# Designing a minibinder for an archaeal Lrp/AsnC regulator

The target is an archaeal transcriptional regulator of the Lrp/AsnC family, or possibly one domain of it. Its binding site combines a strand available for backbone pairing with a neighbouring helical surface.

Target sequence: MLSAYVLINTEAGKEKEVLDSLNSNDSVVDVSIVYGQYDLIAKVFLDDASDLPSFIMETIRPIGGITGTSTLLAAYDPSSA

Starting binder, 88 residues: GPLPTAEEIFAKIQEVAEKYPDKFRLESVEQLADGVVAITLVLREPDGREFTDRIPIPYKSSEFDAEVDEKENRLYLYFGPLIPPYRI

Predicted structure:
Amino acid sequence: MLSAYVLINTEAGKEKEVLDSLNSNDSVVDVSIVYGQYDLIAKVFLDDASDLPSFIMETIRPIGGITGTSTLLAAYDPSSA
Amino acid sequence: GPLPTAEEIFAKIQEVAEKYPDKFRLESVEQLADGVVAITLVLREPDGREFTDRIPIPYKSSEFDAEVDEKENRLYLYFGPLIPPYRI
């Protein structure tokens, strides 16, 4: 099991709708609207890093209002130990 | 054999991407660590909007290949085992 942090940009005014959609997904542990280069950050649990492309393409990208993502894989997550 | 570098991975994906400029482009491949690259793709939606995606991919195999399945509209990346496909 791996943790990933998905940094998300949205169209202006879509942040809450995207947050609600992400909160409804069982793989999403936590999601916040944030200040900075990105509009949201979501922590997700995956079985394996090879699942990232399909998770982004099948779960994240179809959510209306998302313009892009940048993902960070946790090199170490003490909460998953 | 030695693991492929970010430059080698870029070159292989770019060979494929050049054949499908209306579907996607390869923005970058960054070496994050030994055996970890981040691949950034810009995907083109049918309505002309773009979706930019940067994903880190750990890899342990000296083998790397990329191909497009035109019928299914999917980009496959092979780092030894198959990486689940990008839908383009």
């Amino acid at each position: 099991m791996l943790s990933a942090y998905v940094l998300i940009n949205t169209e202006a005014g879509k942040e809450k709708e995207v947050l609600d959609s992400l909160n409804s997904n069982d793989s999403v542990v936590d999601v916040s609207i944030v200040y900075g280069q990105y509009d949201l950050i979501a922590k997700v649990f995956l079985d394996d890093a090879s699942d990232l492309p399909s998770f982004i393409m099948e779960t994240i990208r179809p959510i209306g209002g998302i313009t892009g993502t940048s993902t960070l894989l946790a090199a170490y997550d003490p909460s998953s130990a | 054999g030695p693991l492929p570098t970010a430059e080698e991975i870029f070159a292989k994906i770019q060979e494929v991407a050049e054949k499908y400029p209306d579907k996607f482009r390869l923005e970058s491949v960054e070496q994050l660590a030994d055996g970890v690259v981040a691949i950034t793709l810009v995907l083109r939606e049918p309505d002309g909007r773009e979706f930019t995606d940067r994903i880190p991919i750990p890899y342990k195999s000296s083998e790397f290949d990329a191909e497009v399945d035109e019928k299914e509209n999917r980009l496959y990346l092979y780092f030894g085992p198959l990486i689940p496909p990008y839908r383009i």

All structures and binding effects here are model predictions, and experiments might show something different.

At the start, the binder's third strand pairs with target Thr67, Thr69 and Thr71. Its second strand reaches target Met57 and Arg61, and its C-terminal loop lies along the target helix. Each trial mutates the reference, meaning the best design so far, and is compared with it. Residues belong to the binder unless identified as the target's.

## The paired strand and its neighbours

Trial 1. What happens with p.Phe51Glu + p.Asp53Ser + p.Ile55Glu, all on the third strand?

Result: The predicted effect is strongly negative, and no reliable binding mode emerges. In the reference, Phe51 nestles among target Ile56, Arg61 and Ile66 through Thr69, Asp53 hydrogen-bonds to target Thr69, and Ile55 meets target Leu52, Pro53 and Ile56. Bringing two new charges against largely nonpolar surfaces is probably costly.

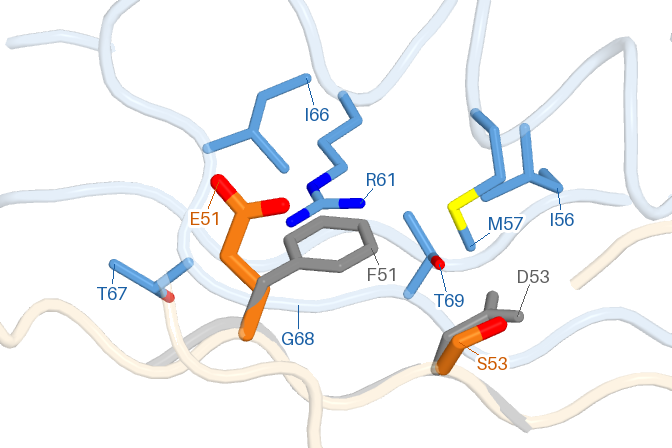
Mutations p.Phe51Glu + p.Asp53Ser overlaid on the reference pose near target Ile56, Arg61 and Thr69, with old side chains gray, new ones orange and target residues blue. Only one of the repeated predictions is pictured each time, with dashes for its possible hydrogen bonds; a bond that most other predictions lack is treated as absent in the text.

Trial 2. How does p.Pro56Leu + p.Pro58Glu + p.Pro84Asn fare, replacing prolines in the strand and loop?

Result: The modelled interface deteriorates. Position 56 trades target Leu52, Thr71 and Leu73 for target Leu72, and position 58 lets go of target Ala49 and Leu73. Position 84 switches from target Ser50 to Pro53. The compact prolines may fit this nonpolar end of the site more closely.

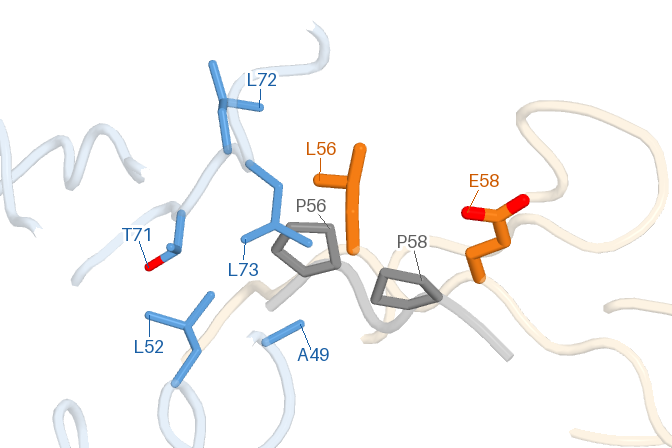
Mutations p.Pro56Leu + p.Pro58Glu beside target Ala49, Leu52, Leu72 and Leu73.

Trial 3. What about p.Glu45Lys + p.Glu50Asp + p.Pro56Asp, across the second and third strands?

Result: This is expected to hurt badly, leaving the binder's placement uncertain. Glu50 only grazes target Thr67 in the reference, but Glu45 forms a salt bridge with target Arg61. Lysine could repel that arginine, while Asp56 would bring charge between the target leucines.

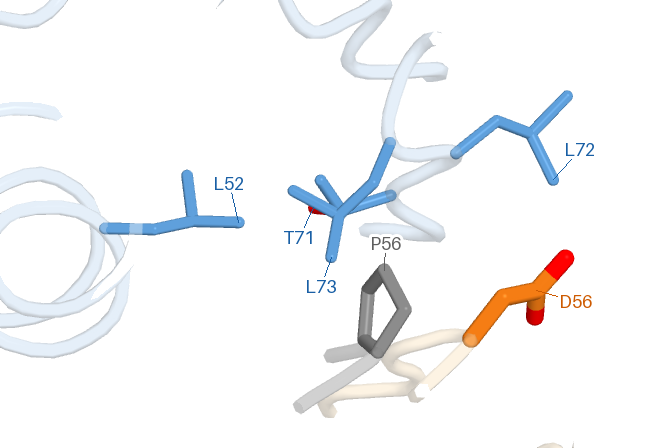
Mutation p.Pro56Asp among target Leu52, Thr71 and Leu73.

Trial 4. Does p.Leu43Val + p.Glu45Pro + p.Phe51Met suit the surroundings of target Arg61?

Result: It is predicted to be very harmful. The shorter Val43 no longer reaches target Met57, Pro45 cannot make the salt bridge, and Met51 retains only target Arg61 and Ile66. The backbone bond from Thr52 to target Thr67 also disappears, suggesting that this end of the pairing loosens.

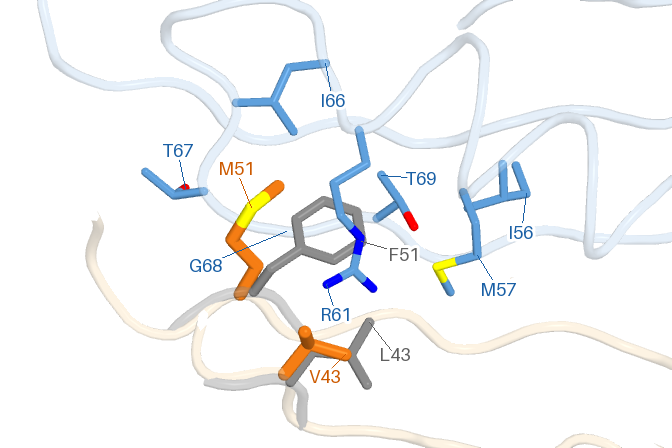
Mutations p.Phe51Met + p.Leu43Val near target Met57, Arg61 and Ile66.

Trial 5. What follows from p.Phe51Pro + p.Thr52Ile + p.Asp53Val, consecutive on the paired strand?

Result: The modelled interface deteriorates sharply. Ile52 preserves the backbone pairing and Val53 rests against target Met57 and Arg61, but Pro51 hardly reaches the surface that phenylalanine covers. Loop residues Ile83 and Pro84 also lose their helix contacts.

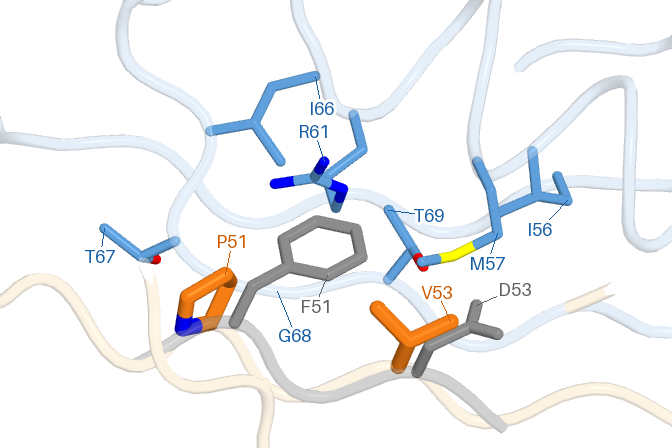
Mutations p.Phe51Pro + p.Asp53Val with target Met57, Arg61 and Thr67.

Trial 6. How does the site respond to the polar side chains of p.Leu43Gln + p.Phe51Asn + p.Arg54His?

Result: The set is predicted to be harmless, with no clear gain, so the reference stays. Gln43 gives up most of leucine's packing, but Asn51 hydrogen-bonds to target Arg61, and Asp53 gains a salt bridge to it. His54 keeps the backbone pairing. New polar bonds may be compensating for the lost aromatic ring.

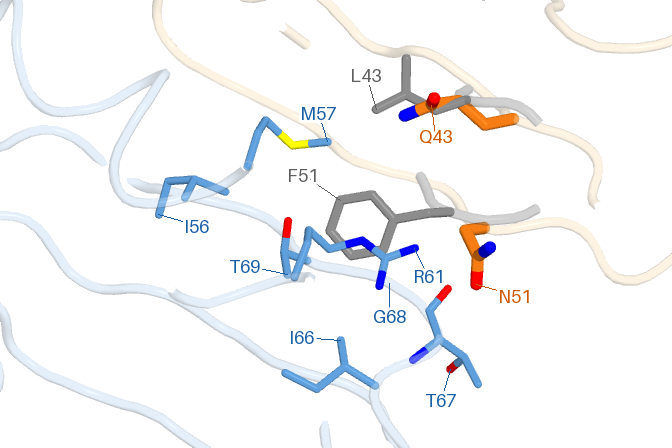
Mutations p.Phe51Asn + p.Leu43Gln around target Met57, Arg61 and Thr67.

Trial 7. What should we expect of p.Asp53Tyr + p.Pro56Lys + p.Pro84Ser?

Result: The predicted effect is strongly negative, with no dependable pose. Tyrosine adds bulk where aspartate bonds to target Thr69, lysine adds charge beside target Leu52 and Leu73, and serine replaces the proline resting on target Ser50. Any of these could contribute.

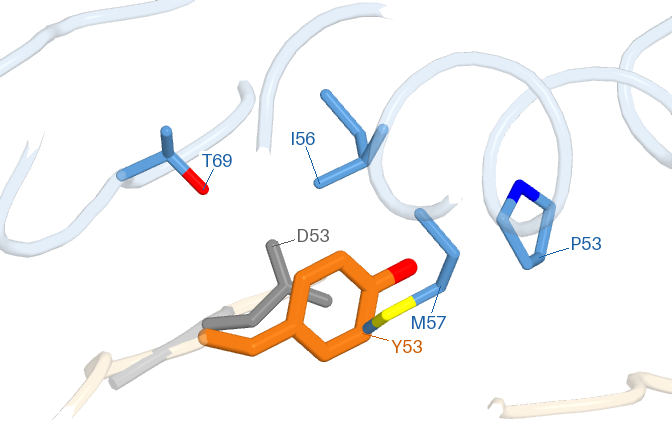
Mutation p.Asp53Tyr near target Ile56, Met57 and Thr69.

Trial 8. Where does p.Glu45Met + p.Phe51Tyr + p.Arg54Pro lead?

Result: It is expected to hurt greatly, and the binder cannot be placed with confidence. Arg54 normally pairs with the backbone of target Thr69 and Thr71, so proline, lacking an amide hydrogen, is a plausible culprit. However, the Glu45 salt bridge is removed too, and the packed ring at 51 acquires a hydroxyl.

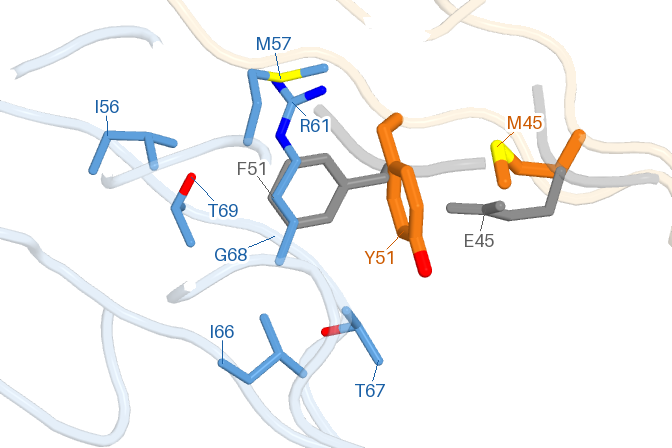
Mutations p.Phe51Tyr + p.Glu45Met beside target Ile56, Arg61 and Ile66.

Trial 9. What does p.Thr52Gln + p.Asp53Phe + p.Arg54Leu do to the middle of the strand?

Result: The modelled interface deteriorates severely, and the binder shifts. Gln52 takes over target Thr69 and Thr71, formerly the backbone partners of position 54, leaving Leu54 with only faint contacts. Phe53 lands on target Leu52 and Pro53. The strand appears to have slipped out of its original register.

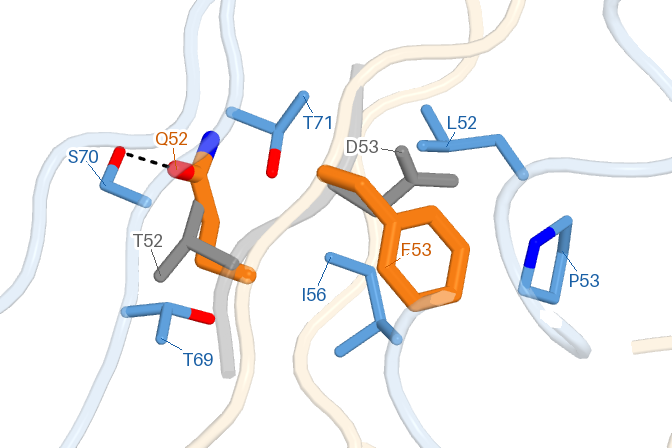
Mutations p.Thr52Gln + p.Asp53Phe near target Leu52, Pro53 and Thr69, with the old binder overlaid on the new pose.

Trial 10. How does p.Thr52Ile + p.Pro58Val + p.Pro84Gly play out in the strand and loop?

Result: The predicted effect is positive, and this becomes the reference. Ile52 keeps the backbone bonds to target Thr67 and Thr69, while Val58 and Gly84 touch the target less than the prolines do. The contacts do not explain the gain, though isoleucine and valine generally favor strands.

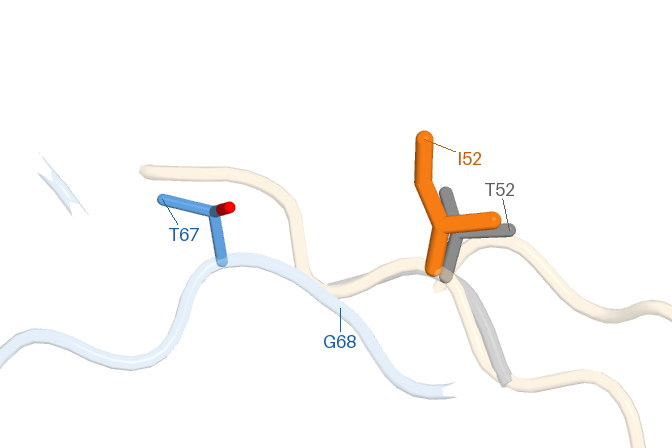
Mutation p.Thr52Ile alongside target Thr67 and Gly68.

## Around the target helix

Trial 11. With those mutations carried forward, what comes of rearranging charges through p.Leu43Arg + p.Ile52Glu + p.Arg87Gln?

Result: The predicted effect is roughly neutral, and the reference is retained. Arg43 puts positive charge near target Arg61, while Gln87 removes one, along with a backbone bond to that residue. Glu52 loses the pairing with target Thr67. Asp53 replaces Glu45 as the salt-bridge partner of target Arg61, perhaps offsetting the losses.

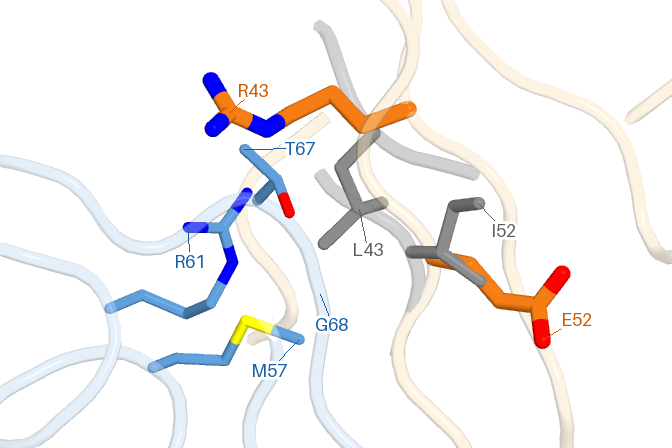
Mutations p.Ile52Glu + p.Leu43Arg with target Met57, Arg61 and Thr67.

Trial 12. What happens with p.Arg49Lys + p.Asp53Glu + p.Ile55Asn, along the third strand?

Result: The modelled interface improves greatly, giving a new reference. Lys49 preserves a salt bridge with target Glu11. Position 53 moves from target Met57 and Thr69 to target Ile56, and Asn55 keeps only target Leu52. Meanwhile, Arg74, Pro85 and Arg87 replace Leu43 and Tyr86 around target Met57. This repacking may underlie the gain, although no single mutation can be credited.

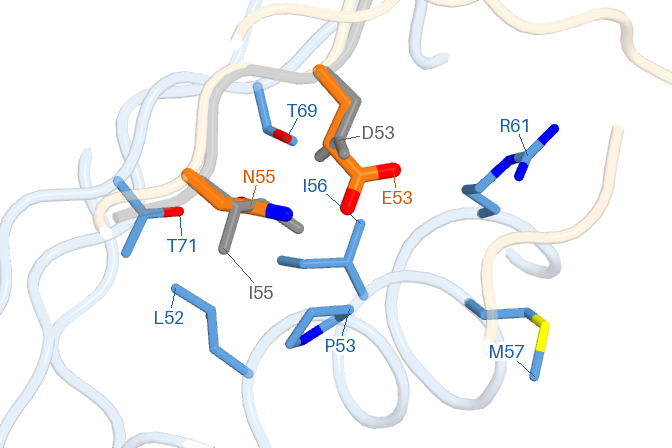
Mutations p.Ile55Asn + p.Asp53Glu facing target Leu52, Ile56 and Met57.

Trial 13. Building on that design, how do the nonpolar swaps p.Phe51Met + p.Pro56Val + p.Pro85Ala fare?

Result: They are predicted to be very harmful, and no convincing pose is found. They replace the broadly packed ring at 51, the proline against target Leu52 and Leu73, and the proline against target Met57. Hydrophobicity alone seems insufficient, so shape or backbone rigidity probably matters.

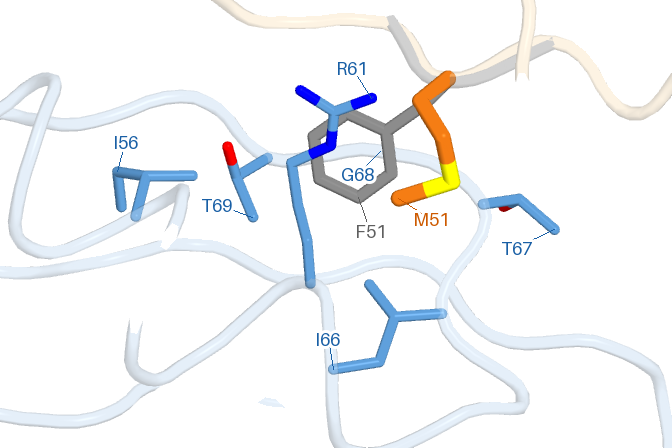
Mutation p.Phe51Met overlaid on the reference pose near target Ile56, Arg61 and Ile66.

Trial 14. What if p.Glu53Asp + p.Val58Pro + p.Gly84Pro restores three starting residues?

Result: The predicted effect is strongly negative. Asp53 regains its bond to target Thr69 and Pro58 its packing on target Ala49 and Leu73. Pro84 touches target Ser50 and Ser54 but lacks glycine's backbone bond to the latter. Arg74 and Pro85 leave target Met57, supporting the idea that their packing is valuable.

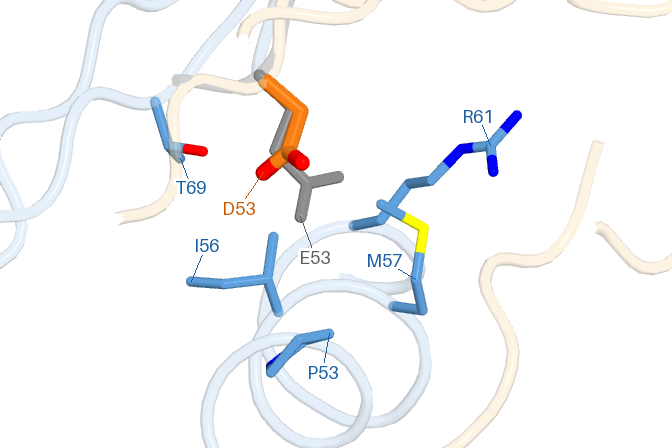
Mutation p.Glu53Asp beside target Ile56, Met57 and Thr69.

## The target strand and the binder's loop

Trial 15. How does p.Phe51Thr + p.Pro56Gln + p.Arg87Asn compare with the reference?

Result: It is expected to hurt substantially, with no trustworthy placement. Threonine is probably too small to cover phenylalanine's patch, and glutamine puts a flexible polar group by the target leucines. Asparagine also lacks the long side chain that Arg87 lays against target Met57 and Arg61.

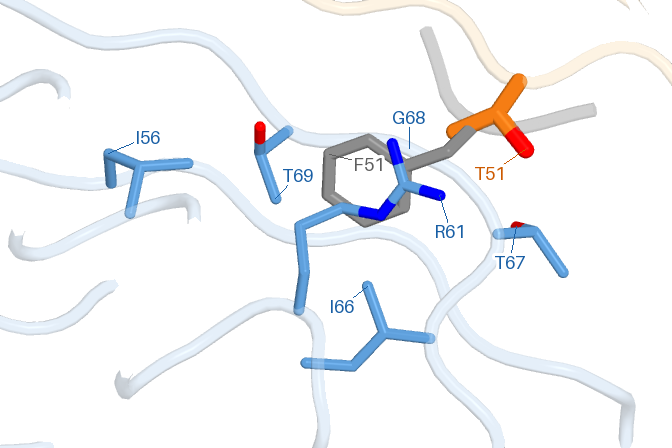
Mutation p.Phe51Thr among target Ile56, Arg61 and Ile66.

Trial 16. What do we get from p.Leu43Asp + p.Glu53Gln + p.Pro56Glu?

Result: The modelled interface deteriorates markedly. Asp43 gains a salt bridge with target Arg61, and Glu56 hydrogen-bonds to target Thr71 and Leu73. Yet positions 51, 53 and 55 lose their packing on target Ile66, Ile56 and Leu52, respectively. The added polar bonds apparently cannot repay those nonpolar losses.

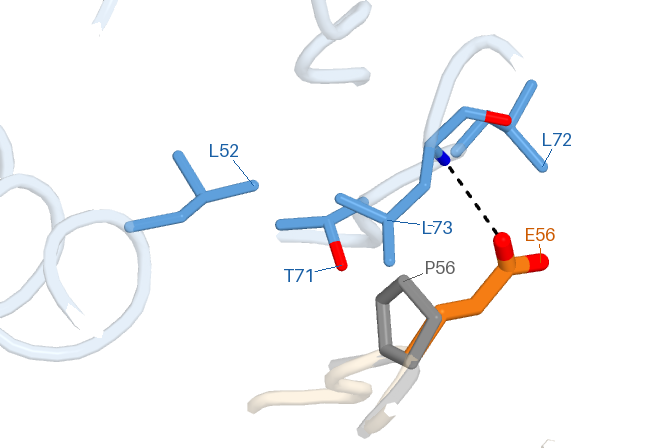
Mutation p.Pro56Glu next to target Leu52, Thr71 and Leu73.

Trial 17. What is the effect of p.Ile52Asn + p.Arg54Asn + p.Pro85Tyr?

Result: The combination is predicted to be very harmful. Strand pairing persists, Asn54 bonds to target Ser70, and Tyr85 adds target Ser54 and Glu58 to its contacts. However, Phe51 loses target Ile66, Arg74 loses target Met57, and Arg44 loses a backbone bond to target Arg61. These indirect losses may outweigh the local gains.

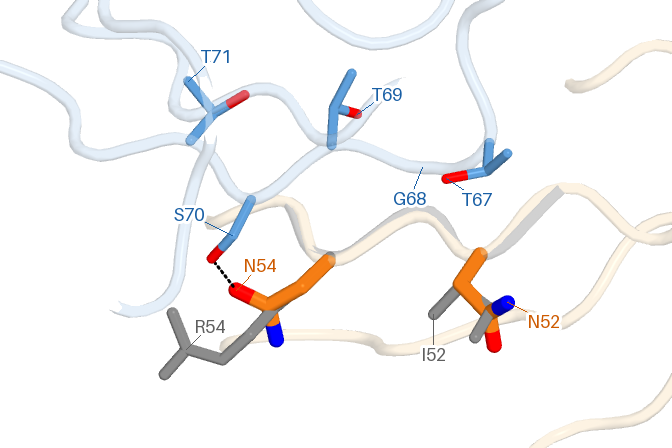
Mutations p.Arg54Asn + p.Ile52Asn along target Thr67 through Thr71.

Trial 18. And how does p.Glu45Met + p.Arg54Gln + p.Tyr86Trp turn out?

Result: The predicted effect is strongly negative. Gln54 keeps the pairing and bonds to target Ser70, while Trp86 stays on target Pro53. The trouble may lie at target Arg61, where Met45 offers packing in place of a salt bridge, and both the Arg44 bond and Arg87 packing vanish. Arg74 again leaves target Met57.

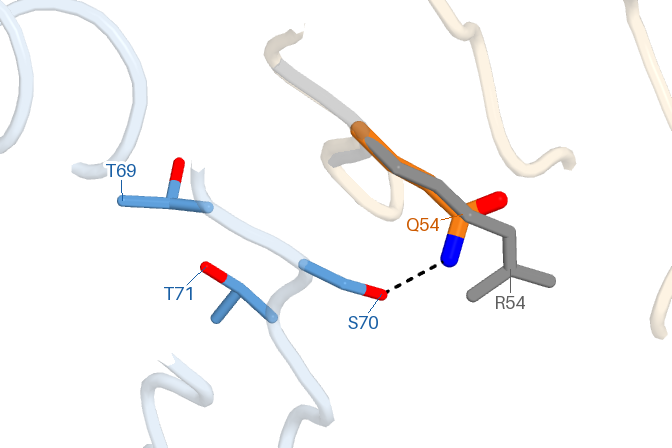
Mutation p.Arg54Gln opposite target Thr69, Ser70 and Thr71.

## The whole interface

The best design is the reference from trial 12, predicted to be far better than the start. It carries p.Arg49Lys + p.Thr52Ile + p.Asp53Glu + p.Ile55Asn + p.Pro58Val + p.Pro84Gly.

Final sequence: GPLPTAEEIFAKIQEVAEKYPDKFRLESVEQLADGVVAITLVLREPDGKEFIERNPIVYKSSEFDAEVDEKENRLYLYFGPLIGPYRI

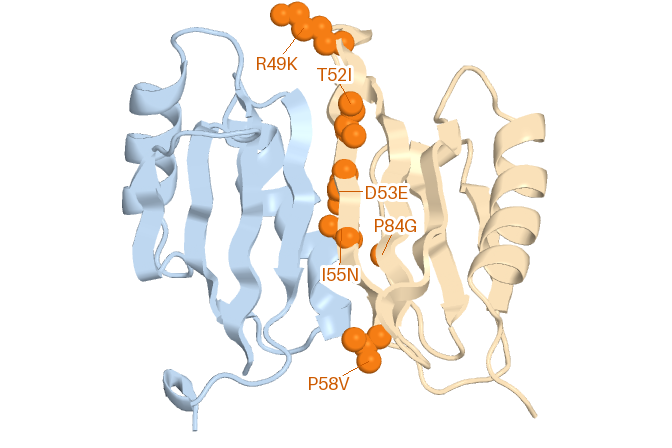
The final complex, with the target pale blue, the binder pale orange and side chains that differ from the start as orange spheres.

What does this target want from a binder? Because mutations come in groups, each preference is an inference. The predictions favor a strand paired in register with target Thr67, Thr69 and Thr71 through positions 52 and 54, here isoleucine and arginine. Flanking them, they favor Phe51 against target Ile56 and Ile66, and Pro56 against target Leu52 and Leu73. Asparagine at 51 is tolerated in one combination, whereas every set replacing Pro56 fares worse.

Along the helix, the predictions favor an acidic partner for target Arg61, here Glu45, and packing on target Met57 by Arg74, Pro85 and Arg87. That arrangement accompanies the longer acid Glu53, polar Asn55 and flexible Gly84, while a basic residue at 49 complements target Glu11.

They argue against introducing proline at 45, 51 or 54, placing bulky aromatics at 53 or charge at 56, and adding hydrogen bonds at the expense of packing on target Met57 and Ile66.